Nanobody variants against N-(5'-phosphoribosyl)anthranilate isomerase

Our target is N-(5'-phosphoribosyl)anthranilate isomerase, possibly a single domain of it: MDERYLLSPVAEQWLTQILSSKAARQGAVIRRKARDVERMVGREAFLAEMRRRGFATVENAGQFVILCNREPIRRLT

Our starting binder is a 115-residue nanobody: QLQLVESGGGLVQAGGSMRLSCAASRNVPLSDMGWHRQAPGKQRELVAKISESSTYYADSVKGRFTISRDNTKNTVYLQMNSLKVEDTAVYYCAAVESYNYRVYWGQGTQVTVSS

Modelled complex:
Amino acid sequence: MDERYLLSPVAEQWLTQILSSKAARQGAVIRRKARDVERMVGREAFLAEMRRRGFATVENAGQFVILCNREPIRRLT
Amino acid sequence: QLQLVESGGGLVQAGGSMRLSCAASRNVPLSDMGWHRQAPGKQRELVAKISESSTYYADSVKGRFTISRDNTKNTVYLQMNSLKVEDTAVYYCAAVESYNYRVYWGQGTQVTVSS
Repeated sequence: MDERYLLSPVAEQWLTQILSSKAARQGAVIRRKARDVERMVGREAFLAEMRRRGFATVENAGQFVILCNREPIRRLT
Repeated sequence: QLQLVESGGGLVQAGGSMRLSCAASRNVPLSDMGWHRQAPGKQRELVAKISESSTYYADSVKGRFTISRDNTKNTVYLQMNSLKVEDTAVYYCAAVESYNYRVYWGQGTQVTVSS
């Protein structure tokens, strides 16, 4: 049984759409506006889902940058 | 470890009211808190959520249910009015821990609405 999280049906559908893309399934980096994520999902619920998936997520200039894989991250600068 | 403890469930007649409570076992910062329910043979659904800036209600409960929280006690409440038989379900509390975004679940409390 998958663990439930605080996501409305609309939020689940939106997340499925953006995370089922070819790029996301291939473990690529995707970007989404933080305000769109907040509107469609909620900030904390979204970040909880990224944590559950093991997707490192950073915020820069009003955007979430999501690494759709579980590989280690090393900050170079 | 952190546990969410629900209380307040039970049997109620249609048209009646009931208040659910959910308290964290430790004083840790929680951001989103909310309630899901699962009726027999159905998928678990989000009923209501309260975050720092907003609330959410499922369409089926709007105007009848009110979510609130007491931040000093890490406690969330669900006031359920004008209850209908279709509100019968196990109600689960859930919360997101601030900063690390870990999700916690309660064990559930049965709400039964008789006609």

The site combines the target's N-terminal stretch, from M1 to P9, with a mostly helical patch from E38 to R51. Numbering is sequential along each chain, with no antibody scheme. Every structure here is predicted, and every binding outcome is inferred from those models without measurement. Changes are always in the binder, and we compare each candidate with the baseline, the best design so far.

Candidate 1. We begin in CDR3 with V96->I, where valine rests against target A48. The change is predicted to strengthen binding and enters the baseline. Isoleucine keeps that contact and also reaches target L6, E44 and A45, so its extra carbon probably fills space between the two parts of the site.

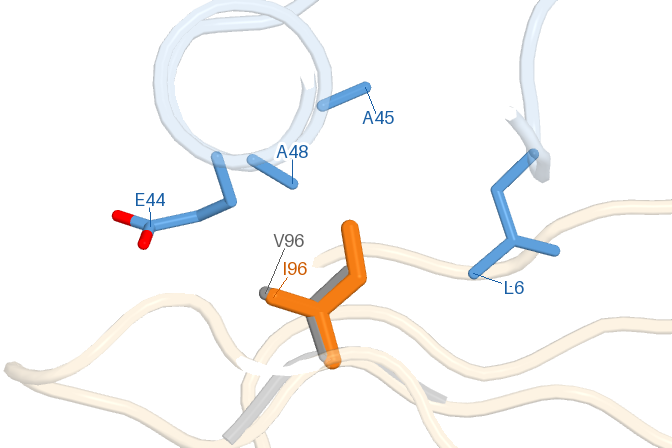
V96->I beside target L6, E44, A45 and A48, with the old side chain gray, the new one orange and target residues blue. Each close-up shows one of several predicted models, with close polar atoms joined by dashes; the discussion ignores those that don't recur across predictions.

Candidate 2. Next come Y56->V in CDR2 and R102->K in CDR3. The tyrosine touches target S8, and the arginine lies near the like-charged target R51. The pair is computed to be strongly unfavorable, and the baseline stays. No reliable complex emerges; valine may be too short to replace the ring, while lysine leaves the repulsion unresolved.

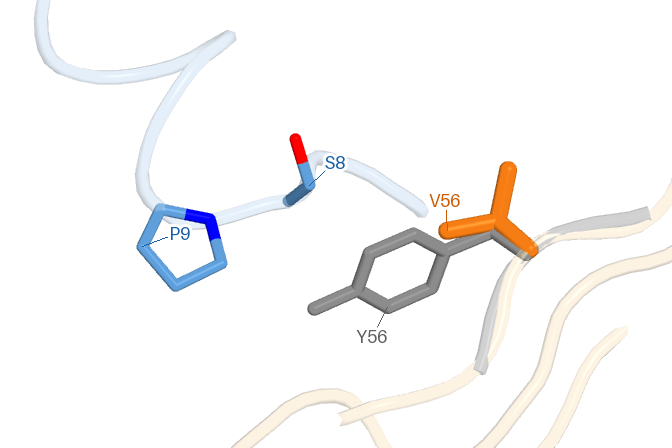
Y56->V overlaid on the baseline pose, with target S8 and P9.

Candidate 3. Consider A95->L and V103->L in CDR3. The alanine grazes target L6, and the valine grazes target E3, Y5 and A48. Binding is predicted to weaken greatly, so we keep neither. The binder's placement becomes uncertain, perhaps because larger side chains disturb the base of the loop.

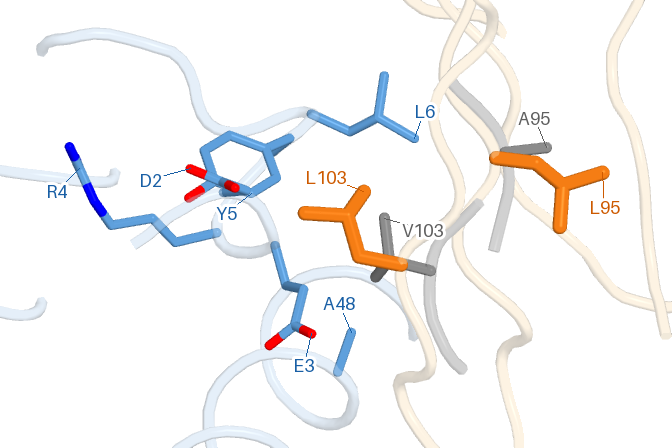
V103->L and A95->L on the baseline pose, with target D2 through L6 and A48.

Candidate 4. Here S51->R in CDR2 accompanies Y99->G and Y101->G in CDR3. Only Y101 has steady target contacts, with E44, L47 and A48. The combination is computed to be favorable and becomes the baseline. Binder R51 forms salt bridges with target E38 and E44, the G99 backbone hydrogen-bonds to E44, and G101 retains only faint contact. Pairing opposite charges plausibly outweighs the lost ring packing, though we cannot credit one change alone.

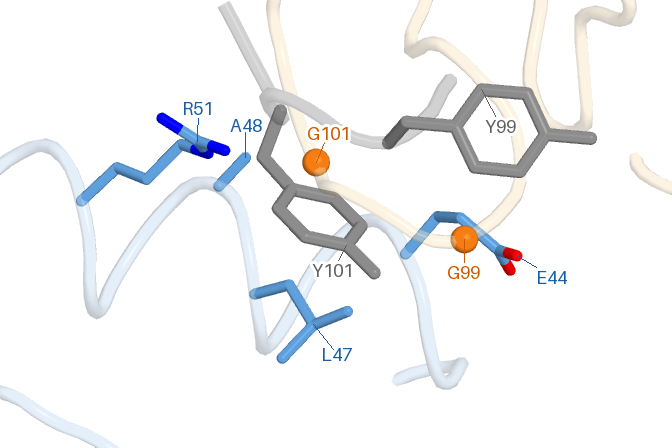
Y101->G and Y99->G with target E44, L47, A48 and R51.

Candidate 5. Now take A94->D and G101->A in CDR3. A94 sits against target L6, while G101 skims target E44, L47, A48 and R51. These changes are predicted to weaken binding sharply and are dropped. Without a dependable pose, we can only suspect the cost of burying a charge beside leucine, or of losing glycine's flexibility.

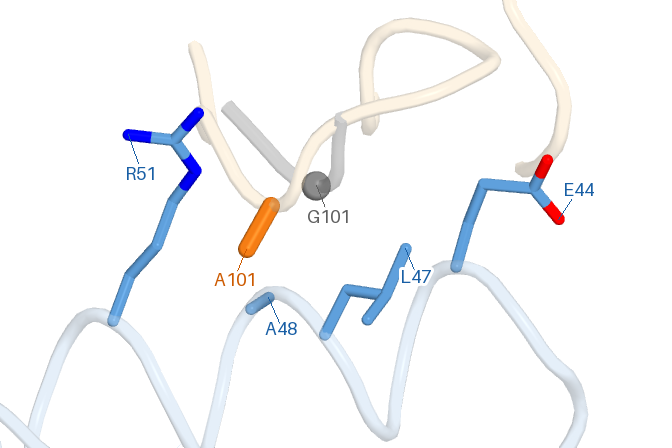
G101->A on the baseline pose, with target E44, L47, A48 and R51.

Candidate 6. S31->R replaces a CDR1 serine touching target E44, and R102->D reverses the charge near target R51. The result is computed to be highly unfavorable, leaving the baseline in place. Both changes look complementary in charge, yet no convincing complex forms, and the earlier contacts do not explain why.

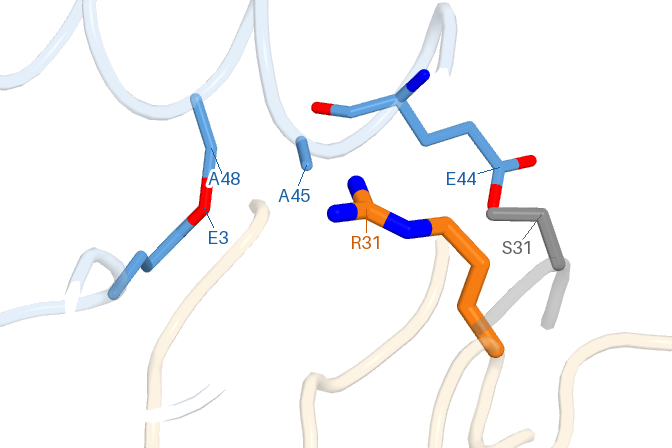
S31->R with target E3, E44, A45 and A48.

Candidate 7. This one combines A95->M, I96->F and V103->F. A95 brushes target L6, I96 nestles among target L6, E44, A45 and A48, and V103 now meets target Y5. Predicted binding weakens greatly, and we set all three aside. The pose is unresolved, possibly because the added bulk exceeds the available room.

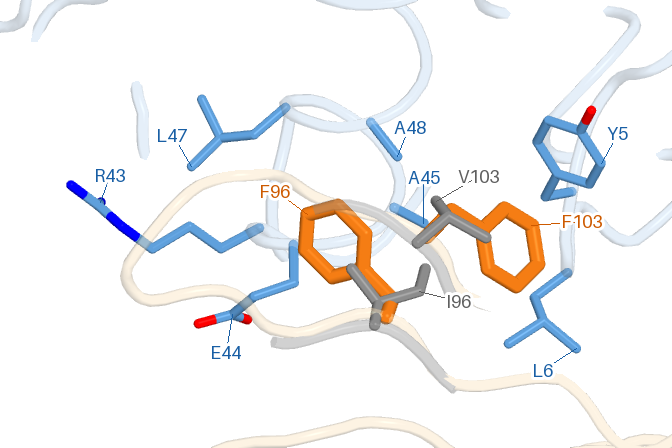
I96->F and V103->F on the baseline pose, with target Y5, L6, E44, A45 and A48.

Candidate 8. D32->V removes a CDR1 acid near target E44. With it come R51->S, at the arginine bridging target E38 and E44, and G101->Y, at the glycine skimming the helix. The set is computed to be unfavorable, so the baseline holds. V32 contacts target L6 and E44, Y101 regains its helix packing, and binder K49 gains a hydrogen bond to the target V41 backbone. However, both salt bridges disappear, along with G99's hydrogen bond and Y56's contact with target P9. The gains apparently fail to repay those losses.

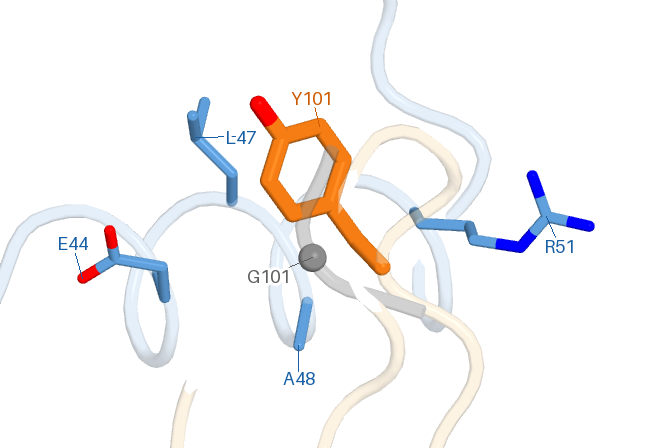
G101->Y with target E44, L47, A48 and R51.

Candidate 9. D32->N and R102->K each alter a residue facing a like charge, target E44 and R51 respectively. Together they are predicted to weaken binding severely, and neither is retained. The model finds no trustworthy placement, and the contacts offer no clear reason why such conservative changes cost so much.

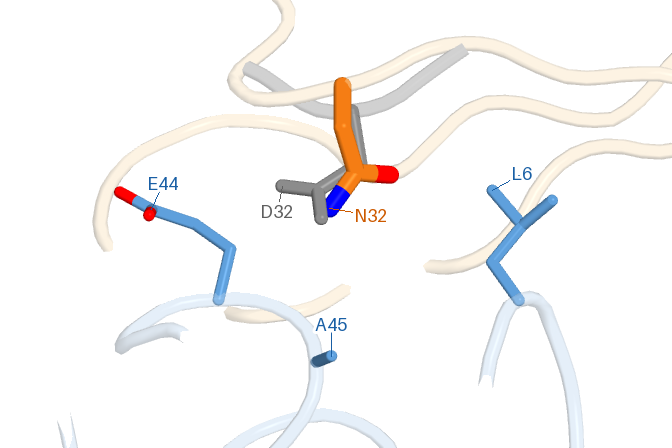
D32->N on the baseline pose, with target L6, E44 and A45.

Candidate 10. Back in CDR3, we have A94->L and S98->G. The alanine meets target L6, and the serine lightly touches target E44. This pair is computed to be very unfavorable and is left behind. With no secure pose to inspect, crowding by leucine and loosening by glycine both remain possible.

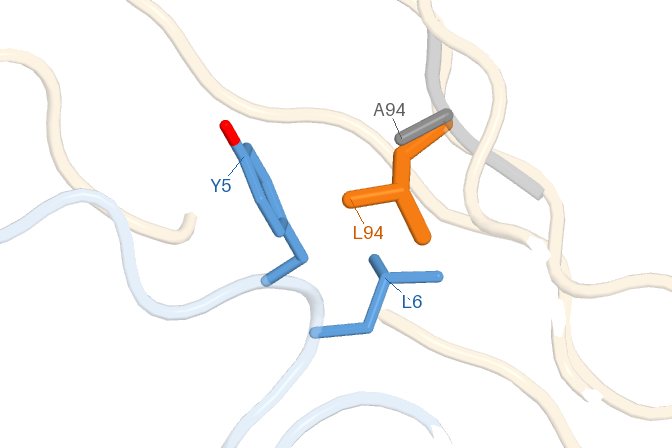
A94->L on the baseline pose, with target Y5 and L6.

Candidate 11. Three positive residues change: K49->L, R51->Y and R102->Y. K49, in CDR2, touches target L6 and hydrogen-bonds to its backbone, binder R51 pairs with target E38 and E44, and R102 neighbors target R51. Binding is predicted to weaken markedly, and the baseline stands. No reliable arrangement appears, plausibly because leucine cannot supply that hydrogen bond, nor tyrosine those salt bridges.

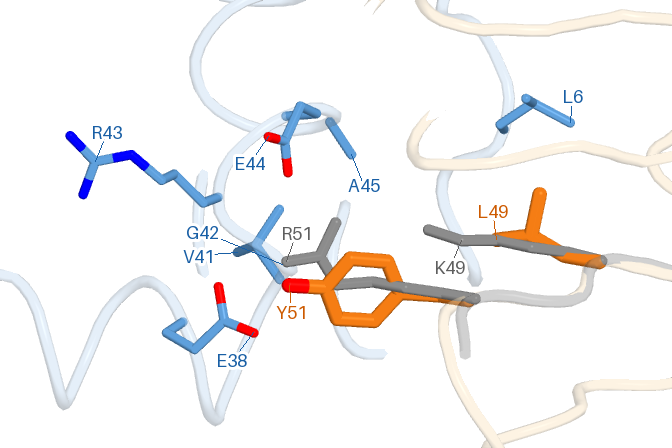
R51->Y and K49->L on the baseline pose, with target L6, E38, V41 and E44.

Candidate 12. We turn to I96->L and G99->P. The isoleucine contacts target L6, E44, A45 and A48, and the glycine backbone bonds to E44. The pair is predicted to strengthen binding greatly, giving us a new baseline. L96 lies against target Y5, E44 and A45, while P99 only brushes target R43, E44 and L47. Binder S31 gains a hydrogen bond to target E44, and framework R44 reaches target E3 and L6, as binder K49 and A94 let go of L6. Leucine's different branching and proline's stiffness may together reseat the interface.

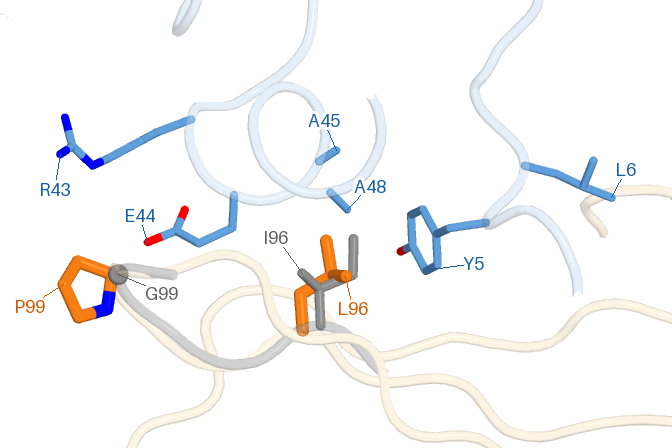
I96->L and G99->P with target Y5, L6, R43, E44, A45 and A48.

Candidate 13. Here we have S31->R, E97->K and R102->W. S31 hydrogen-bonds to target E44, while E97 and R102 in CDR3 merely graze target E44 and R51, respectively. The trio is computed to be strongly unfavorable and is discarded. The complex is poorly defined; losing serine's hydrogen bond may contribute.

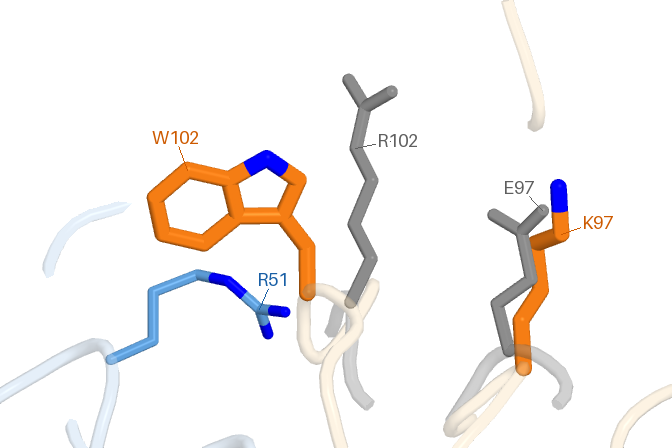
R102->W and E97->K on the baseline pose, with target R51.

Candidate 14. K49->G comes with R102->Y. The lysine now only skims target Y5 and V41, as the arginine does target R51. Predicted binding weakens steeply, so we keep the baseline. No credible pose results, and those faint contacts do not account for the loss.

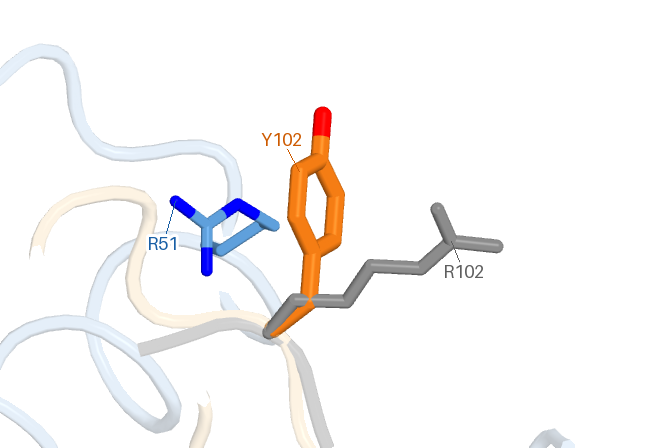
R102->Y on the baseline pose, with target R51.

Candidate 15. E97->H stands alone, replacing a glutamate that scarcely meets target E44. It is computed to be highly unfavorable and goes no further. The binder has no dependable placement. Direct contacts cannot explain this, but glutamate might help maintain the shape of CDR3.

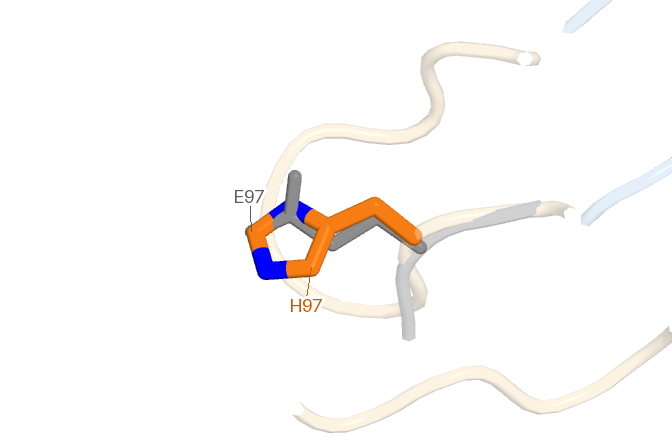
E97->H on the baseline pose, with no target residue near enough to draw.

Candidate 16. L96->V shortens the side chain lying against target Y5, E44 and A45. This is predicted to weaken binding, so leucine stays. Valine keeps Y5 and E44 but misses A45. Although binder S98 gains packing against E44, S31 loses its hydrogen bond there, G101 loses its backbone bond to target R51, and framework W105 leaves target M1. Leucine's reach seems to support contacts well beyond its own.

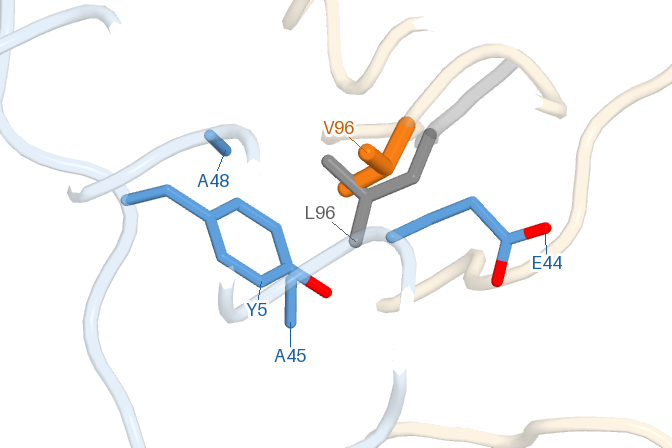
L96->V with target Y5, E44, A45 and A48.

Candidate 17. R51->S, L96->V and G101->Y restore three starting residues. Binder R51 bridges target E38 and E44, L96 meets target Y5, E44 and A45, and the G101 backbone bonds to target R51. The combination is computed to be very unfavorable and is not adopted. The pose shifts: S51 has no steady partner, V96 touches target A48, and Y101 lies along the helix. Binder K49 and A94 return to target L6, and L46 to target S8, but binder R44 loses target E3 and L6, and Y56 loses target P9. The binder appears to slip back toward its starting arrangement despite retaining P99.

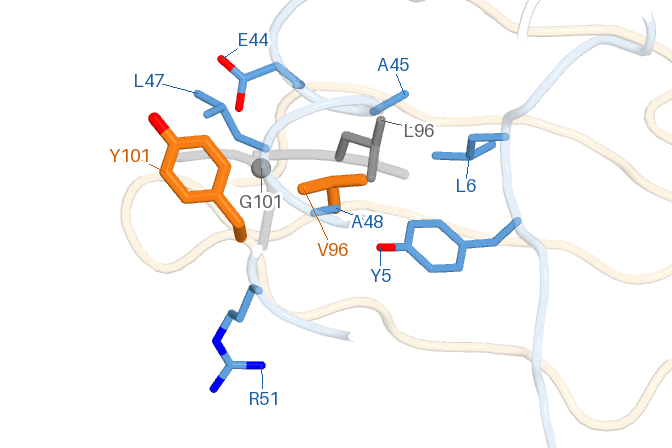
G101->Y and L96->V with target Y5, L6, E44, A45, L47, A48 and R51.

The best design overall is candidate 12, carrying S51->R, V96->L, Y99->P and Y101->G. Its interface is confidently modelled, and it is predicted to bind much more strongly than the start.

Its sequence is: QLQLVESGGGLVQAGGSMRLSCAASRNVPLSDMGWHRQAPGKQRELVAKIRESSTYYADSVKGRFTISRDNTKNTVYLQMNSLKVEDTAVYYCAALESPNGRVYWGQGTQVTVSS

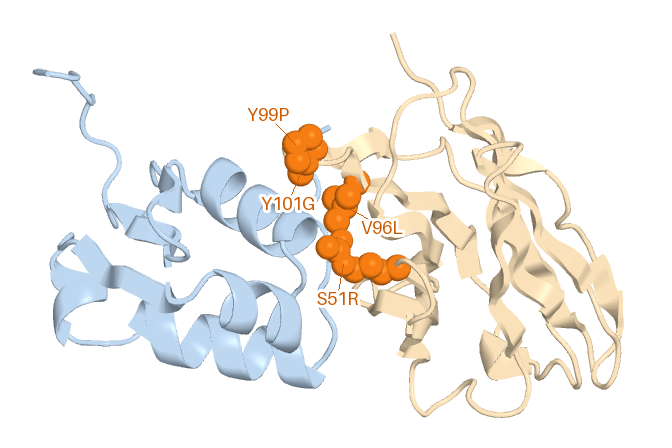
The whole final complex, with the target pale blue, the binder pale orange and side chains that differ from the start as orange spheres.

So what does this target want? The predictions favor a medium-sized aliphatic side chain at binder position 96, with leucine against target Y5, E44 and A45, and arginine at binder position 51 to pair with target E38 and E44. They also favor P99 and G101 in CDR3, though these two and the arginine appear only in combined changes.

Around that core, the small polar binder residues S31 and S98 hydrogen-bond to target E44, and the backbone of N100 and G101 engages target R51. Binder H36, L46, Y56, A94, V103 and W105 provide aromatic and aliphatic packing for the target's N-terminal stretch, while binder R44 forms a salt bridge with target E3.

The predictions discourage shortening L96 to valine or replacing E97 with histidine, each tested alone. Combined changes also caution against bulk at binder positions 31, 94, 95 and 103, an acid at 94, a ring at 96, and replacing K49, Y56 or R102. Nearby like charges are a poor guide here, since every candidate that alters binder D32 or R102 is computed to be unfavorable.